# Fitting a helix and a strand to a LytTR-type domain

An exposed strand edge beside a hydrophobic groove poses a double chemical problem: backbone groups need hydrogen-bond partners, while nonpolar side chains need cover that also suits the charges around them. Such a site is the target here, on the HTH LytTR-type domain-containing protein from Eubacteriales. All structures and binding outcomes below are computational predictions, and none is measured experimentally.

Target sequence: MRVEVHIDPDCREPRVTITAPVLTDEIRDLAARLEGGGGLTGWRGETAVPLREEAILRCFAQDKGVKAQTAEGVYDLRERLYELEARLDRHTFVRISHSEIVNLRKVTALDLSLTGTIKMTLAEGVVCYVSRRYVKKIKEALEL

Starting minibinder: DEREENIELMSLIIRRISGDPDANRRILDRANQYAEKASRIRLEFRPDGIIVEIELRDGEVVTVTIEQ

A model of the two together, with the target as the first chain:
């Protein structure tokens, strides 16, 4: 994909134009991310609740499903973690283990045992642990 | 070495959360100052700064406050 940036002092707000020979699902997903800033549908049974990205503390696997946790509670998601990892803002959401994605803007404490354990504490006192196997992947993601 | 890996990860997380390169440098300098004695490092991210607690192998805790 080729990117060009044009600066126009008379422009009131940024505009993005995607030019392609065919509308693919990849392009559709990119446009949705650019347009919405990200957002998810949370579920409680058959009831849909819109969730803003900035309200999400973490997404995690539990009970054969994927859930989003907010200050207002936990909701079911109908996406898998790998889909969420691709969809959510990669500057703020980081996959820290096989079963968890954390919103870095919600981290209130980081606790490192220099011989092993890496613990993150999020808003509302939510505790998460970084999987050792993911440390290299996390470092690479954060360097982007 | 897990120690070096964890310190490097800490640095990257501080940069992403704080966005203050001076705070990151100061925390790393303190972590390196105690590198041979330290067993744990805890960071608490607050609106007005970062509280750094470095636990030494003898159980002593050194607290450093980084103001933003």

The binder has 68 residues; every residue numbered 90 or above belongs to the target. The binder's first helix lies across Ile118, Val135, Ile138 and Leu142, while its first strand pairs with the target backbone from Thr108 to Leu114. Each round modifies the best design so far, and only improvements are carried forward.

## Round 1: Arg16Lys and Leu43Glu

By the model's reckoning, this variant binds far more weakly than the starting design. On the helix, lysine hydrogen-bonds to His91 but loses arginine's bonds to the His91 and Leu142 backbones. On the strand, glutamate keeps the backbone pairing but gives up packing against Leu110, probably leaving a charge in unfavorably nonpolar surroundings.

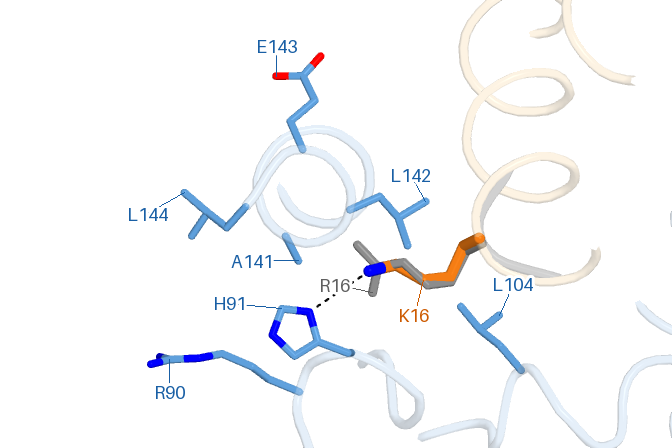
Arg16Lys near His91, Leu104 and Leu142, with the old side chain gray, the new one orange and target residues blue. Here and below, any dashes link polar atoms that lie close in one sampled model; the text follows the consensus of the predictions, so the two can differ.

## Round 2: Leu12Asp and Ser39Trp

Against the target, this pair is predicted to perform worse than the starting design. Helical Leu12 touches Lys139, Leu142 and Glu143, whereas aspartate reaches only Leu142 and may be repelled by Glu143. Trp39, on the strand, simply retains the backbone bond to Leu114.

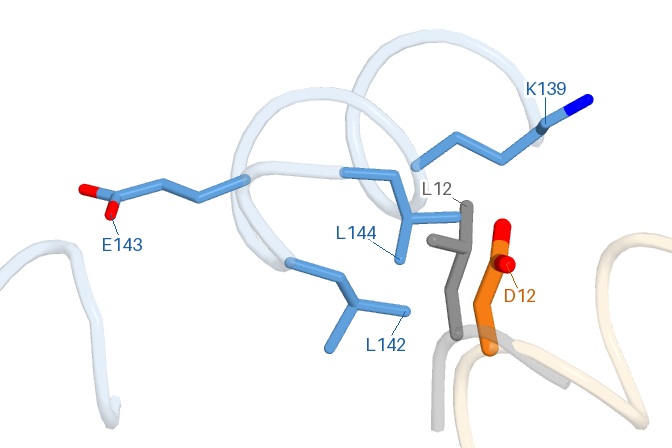
Leu12Asp beside target Lys139, Leu142 and Glu143.

## Round 3: Glu8Met, Ile17Leu and Leu43Glu

Should these substitutions be made, recognition of the target is expected to deteriorate sharply. Originally, Glu8 forms a salt bridge with Lys139, Ile17 touches Val107, and Leu43 rests against Leu110. The variant cannot be placed reliably, so its contacts offer no explanation, although Glu43 again accompanies a large decline.

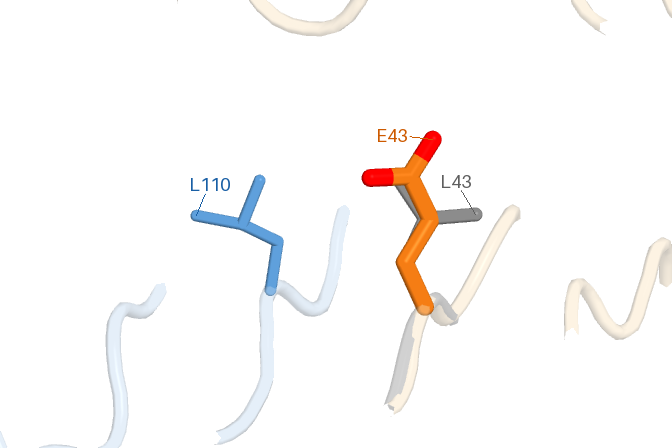
Leu43Glu with target Leu110.

## Round 4: Arg16Gly and Leu43Ser

The model makes this variant a weaker binder than the starting design. Gly16 gains a backbone hydrogen bond to Arg105 but has no side chain to reach His91, Leu104 or Leu142. Ser43 preserves strand pairing without covering Leu110. Either loss could contribute.

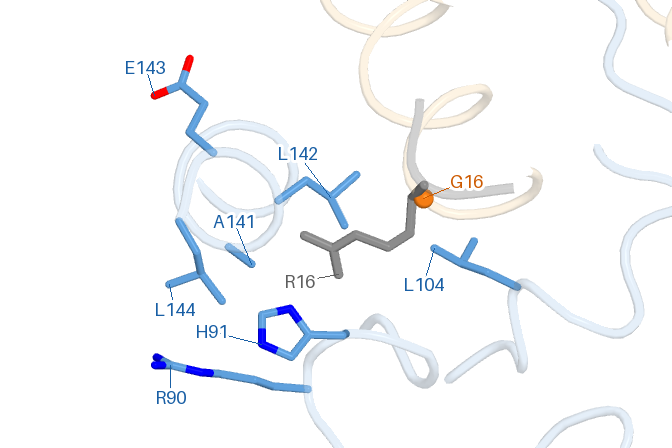
Arg16Gly near target His91, Leu104 and Leu142.

## Round 5: Glu8Gln and Ile41Leu

In the prediction, this pair performs worse than the best design so far. Gln8 replaces the salt bridge to Lys139 with a hydrogen bond, though it also removes a negative charge near Glu143. On the strand, Leu41 loses isoleucine's contact with Leu114, and Leu43 no longer covers Leu110, suggesting that even an isomer can unsettle packing.

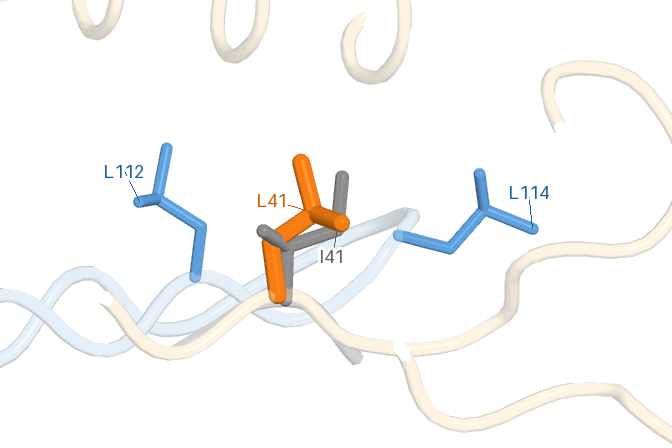
Ile41Leu beside target Leu112 and Leu114.

## Round 6: Asn6Leu, Leu9Tyr and Phe45Asn

With these substitutions, predicted recognition deteriorates greatly. On the helix, Leu6 cannot reproduce asparagine's hydrogen bonds to Arg132 and the Ser113 backbone. The larger Tyr9 reaches Val130 instead of Lys139, and Glu5 loses its salt bridge to Arg132. On the strand, Asn45 gives up Val107. No single cause can be isolated.

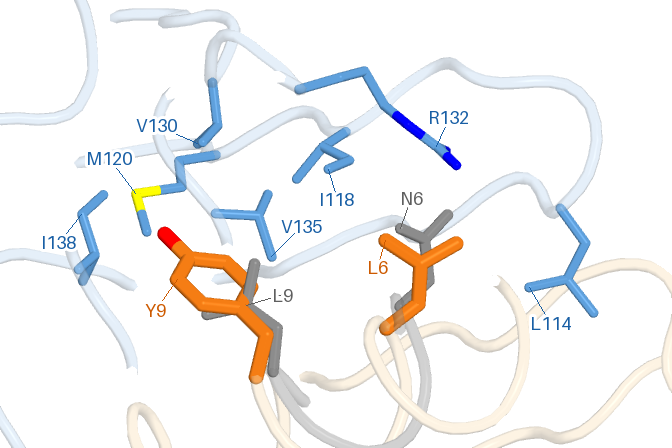
Asn6Leu and Leu9Tyr among target Ile118, Val130, Arg132 and Val135.

## Round 7: Leu9Ile and Leu12Phe

As modelled, this variant binds more weakly than the best design so far. Ile9 exchanges Lys139 for Ile118, while Phe12 keeps all of leucine's partners. The contacts do not explain the decline, though branching or extra bulk could impair the helix's fit.

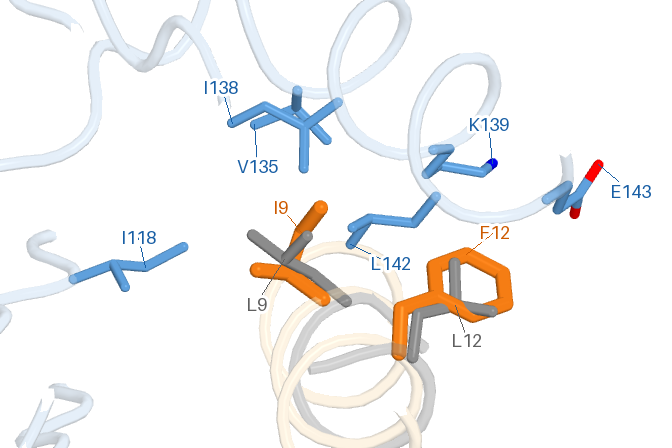
Leu9Ile and Leu12Phe facing target Ile118, Val135, Lys139 and Leu142.

## Round 8: Arg3Leu, Leu43Met and Phe45Met

This combination is computed to perform worse against the target. Leu3, early in the helix, still touches Leu114. Met43 adds Ala109, but Met45 loses Val107, and Asn6 loses its bond to Ser113. Flexible methionines may support the strand less well despite being nonpolar.

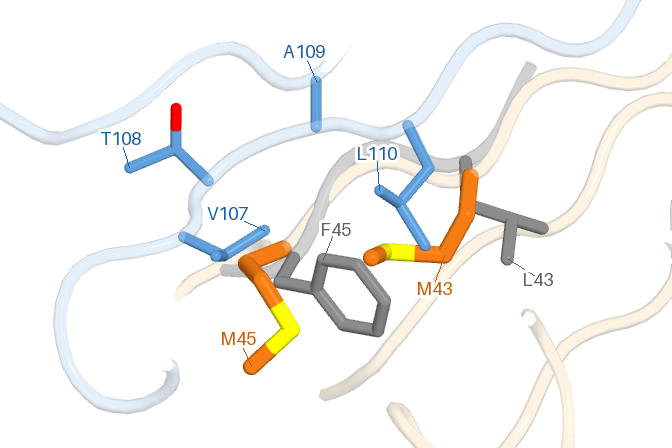
Leu43Met and Phe45Met along target Val107 to Leu110.

## Round 9: Ala38Pro and Ser39Gly

Should both substitutions be made, recognition is predicted to decline. Pro38, in the loop before the strand, loses alanine's marginal contact with Leu114, while Gly39 keeps its backbone bond there. So small a contact change explains little; altered backbone preferences are a possible cause.

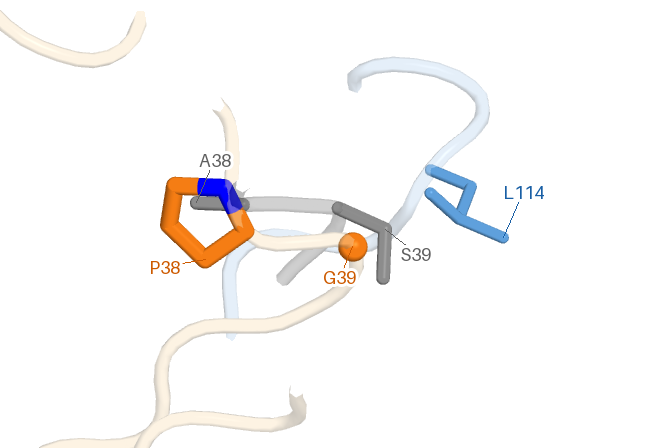
Ala38Pro and Ser39Gly near target Leu114.

## Round 10: Glu2Gln, Ile13Val and Phe45Ala

By the model's estimate, this variant is a much weaker binder. At the helix's start, Gln2 leaves Thr115 for Gly116 and Arg132. Val13 still meets Leu110, but Ala45 no longer reaches Val107. Asn6 also loses Ser113 and Ile118, and Leu9 loses Val135, suggesting a shifted helix.

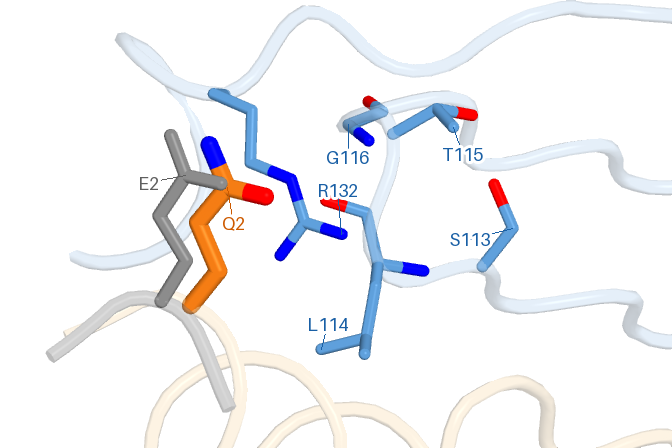
Glu2Gln near target Thr115, Gly116 and Arg132.

## Round 11: Arg42Thr, Glu44Asn and Phe45His

These strand substitutions are predicted to perform worse than the starting design, still the best so far. Thr42 forfeits the salt bridge to Asp111, and Asn44 loses faint contacts with Thr108 and Ala109. His45 hydrogen-bonds to the Val107 backbone, replacing phenylalanine's packing and its pairing with Thr108. The strand plausibly loses both electrostatic and nonpolar support.

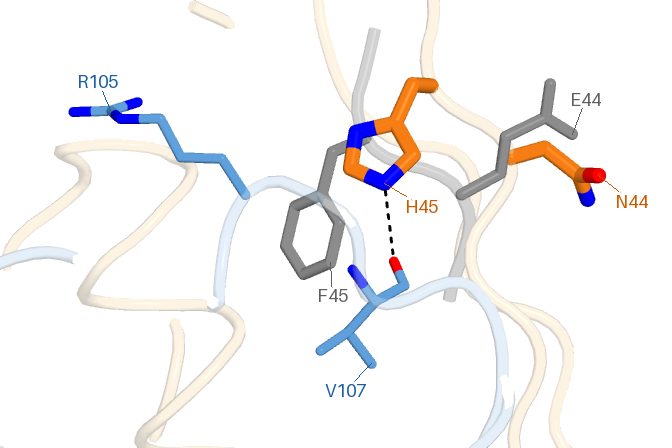
Phe45His and Glu44Asn near target Arg105 and Val107, with the old binder superimposed on the new pose.

## Round 12: Arg15Met, Ser39Leu and Leu43Ile

With these substitutions, recognition is expected to improve, and all three are carried forward. Helical position 15 has no persistent target contact before or after. Leu39 retains the backbone bond to Leu114, and Ile43 both pairs with and covers Leu110, as leucine does. The contacts leave the gain unexplained, although β-branched isoleucine generally suits a strand.

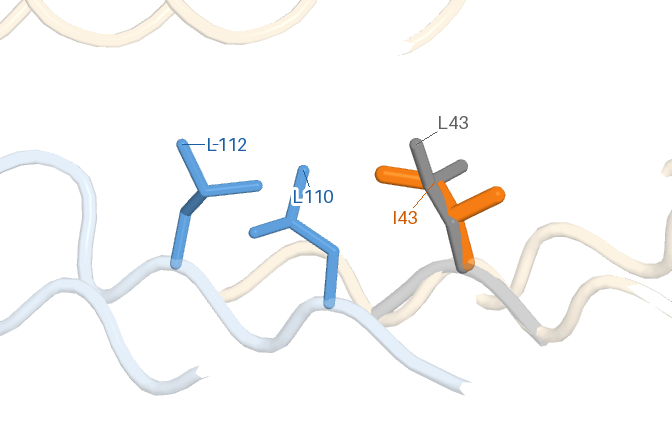
Leu43Ile beside target Leu110 and Leu112.

## Round 13: Leu9Ile and Ala38Ile

By the model's reckoning, this variant binds about as well as the round 12 design, which is retained. Ile9 keeps Val135 and Lys139 but loses Ile138, while position 38 still only grazes Leu114. This tolerance casts suspicion on Phe12 in round 7, although the backgrounds differ.

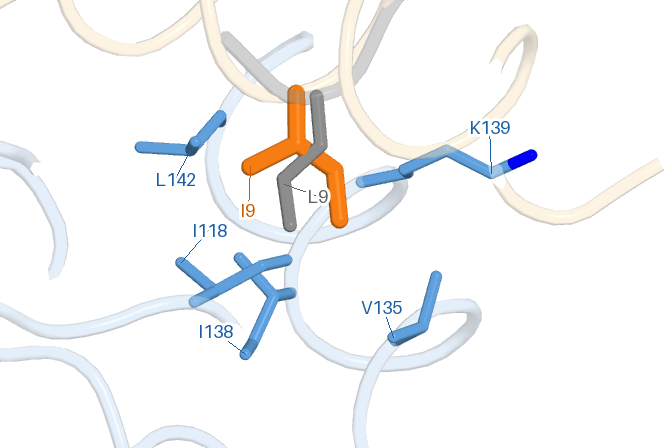
Leu9Ile among target Val135, Ile138 and Lys139.

## Round 14: Ile17Ala and Leu39Phe

Against the target, this pair is predicted to perform far worse. In the best design so far, helical Ile17 lies against Leu104 and Val107; alanine merely brushes Leu104, and neighboring Arg16 loses its bond to the His91 backbone. Phe39 keeps the pairing with Leu114. Lost helix packing is the more visible explanation, but phenylalanine may contribute.

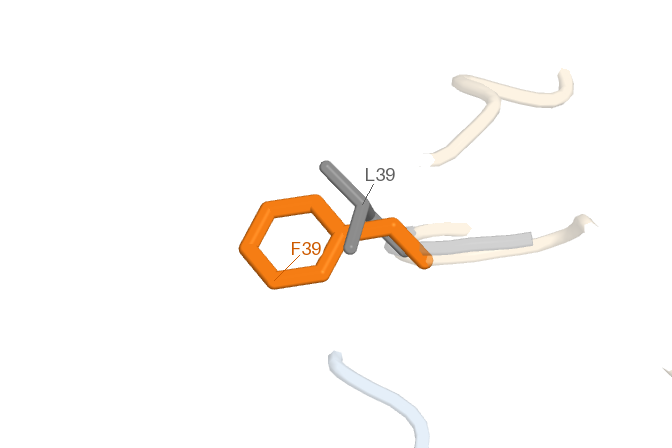
Leu39Phe, with no target residue close enough to draw.

## Round 15: Met10Leu, Leu39Ala and Arg57Glu

Should these substitutions be made, predicted recognition deteriorates. Helical Leu10 preserves the contact with Leu112, Ala39 preserves backbone pairing, and loop position 57 still has no lasting target contact. Ile43, however, stops covering Leu110, which suggests an indirect effect on the strand.

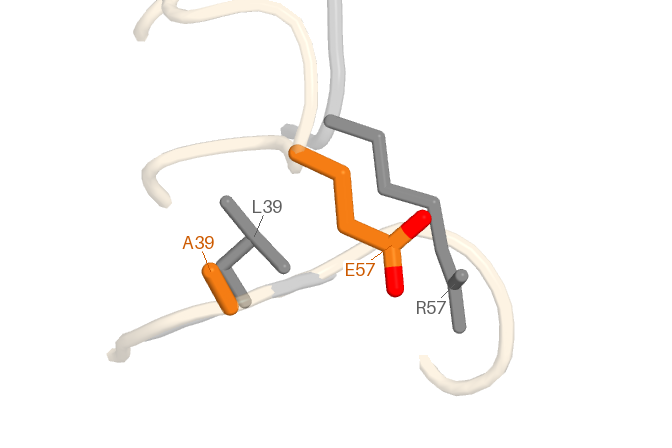
Leu39Ala and Arg57Glu, with no target residue near enough to show.

## Round 16: Arg3Lys and Ile13Leu

The model rates this variant a stronger binder than the best design so far, and both substitutions are kept. Lys3 still touches Leu114, though without the backbone bond that Arg3 makes in the round 12 design. Where Ile13 meets only Leu110, Leu13 also reaches Met120 and Leu142. Fuller occupation of the groove is a likely reason, but the substitutions are not tested separately.

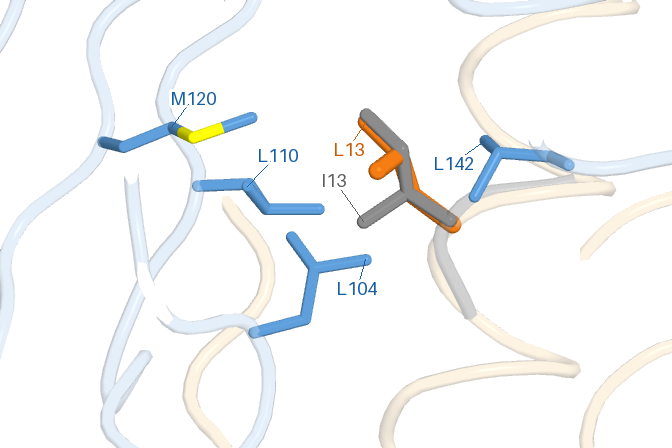
Ile13Leu among target Leu104, Leu110, Met120 and Leu142.

## Round 17: Ile14Leu, Gln33Lys and Lys37Gln

This variant's computed performance is on par with the round 16 design, which stays in place. Position 14 in the first helix and positions 33 and 37 in the second make no sustained target contact with either side chain, consistent with the neutral result.

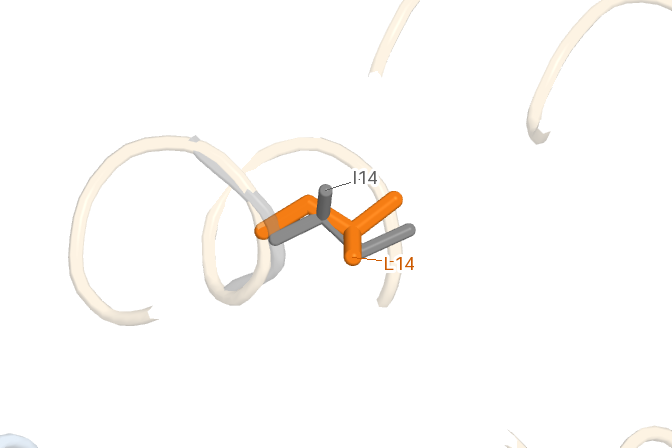
Ile14Leu, with no target residue within drawing distance.

## Round 18: Arg16Lys and Arg42His

With this pair, recognition is expected to continue essentially unaltered, and neither substitution is adopted. Lys16 touches Leu104 and Leu142 but lacks arginine's hydrogen bonds to the target backbone. His42 holds Asp111 through a hydrogen bond in place of a salt bridge. The tolerance of lysine here suggests that Glu43 is the main liability in round 1.

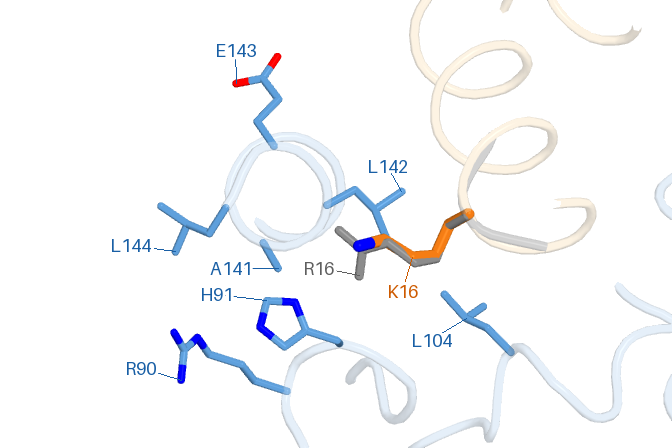
Arg16Lys beside target His91, Leu104 and Leu142.

## What the target wants from a binder

The best design overall comes from round 16. It carries Arg3Lys, Ile13Leu, Arg15Met, Ser39Leu and Leu43Ile, has a confidently modelled interface, and is predicted to bind better than the start.

Final sequence: DEKEENIELMSLLIMRISGDPDANRRILDRANQYAEKALRIRIEFRPDGIIVEIELRDGEVVTVTIEQ

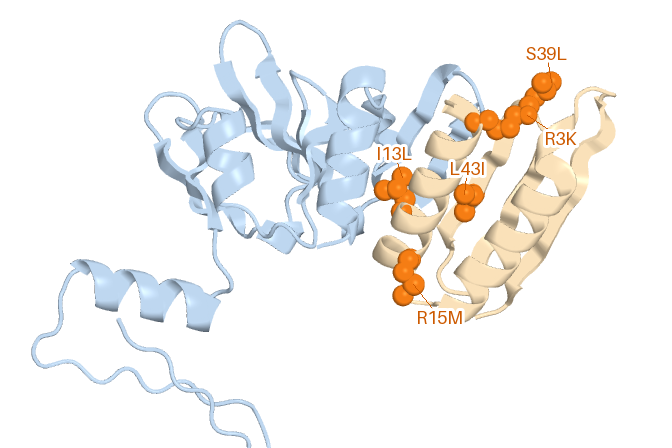
The final complex, with the target pale blue, the binder pale orange and side chains that differ from the start as orange spheres.

Because every round combines substitutions, individual preferences remain inferences. On the helix, the predictions favor an aliphatic face: leucine or isoleucine at 9, leucine at 12 and 13, and isoleucine at 17, with Met10 against Leu112. Polar residues border it, with Glu5 and Asn6 engaging Arg132, Glu8 pairing with Lys139, and arginine or lysine at 16 lying against Leu104 and Leu142.

On the strand, the predictions favor backbone pairing through Leu39, Ile41, Ile43 and Phe45, with nonpolar cover for Leu110 and a partner for Asp111 at 42. They disfavor designs with acidic residues at 12 or 43, very small side chains at 16 or 17, proline and glycine at the strand's entrance, or any of the tested replacements for Phe45.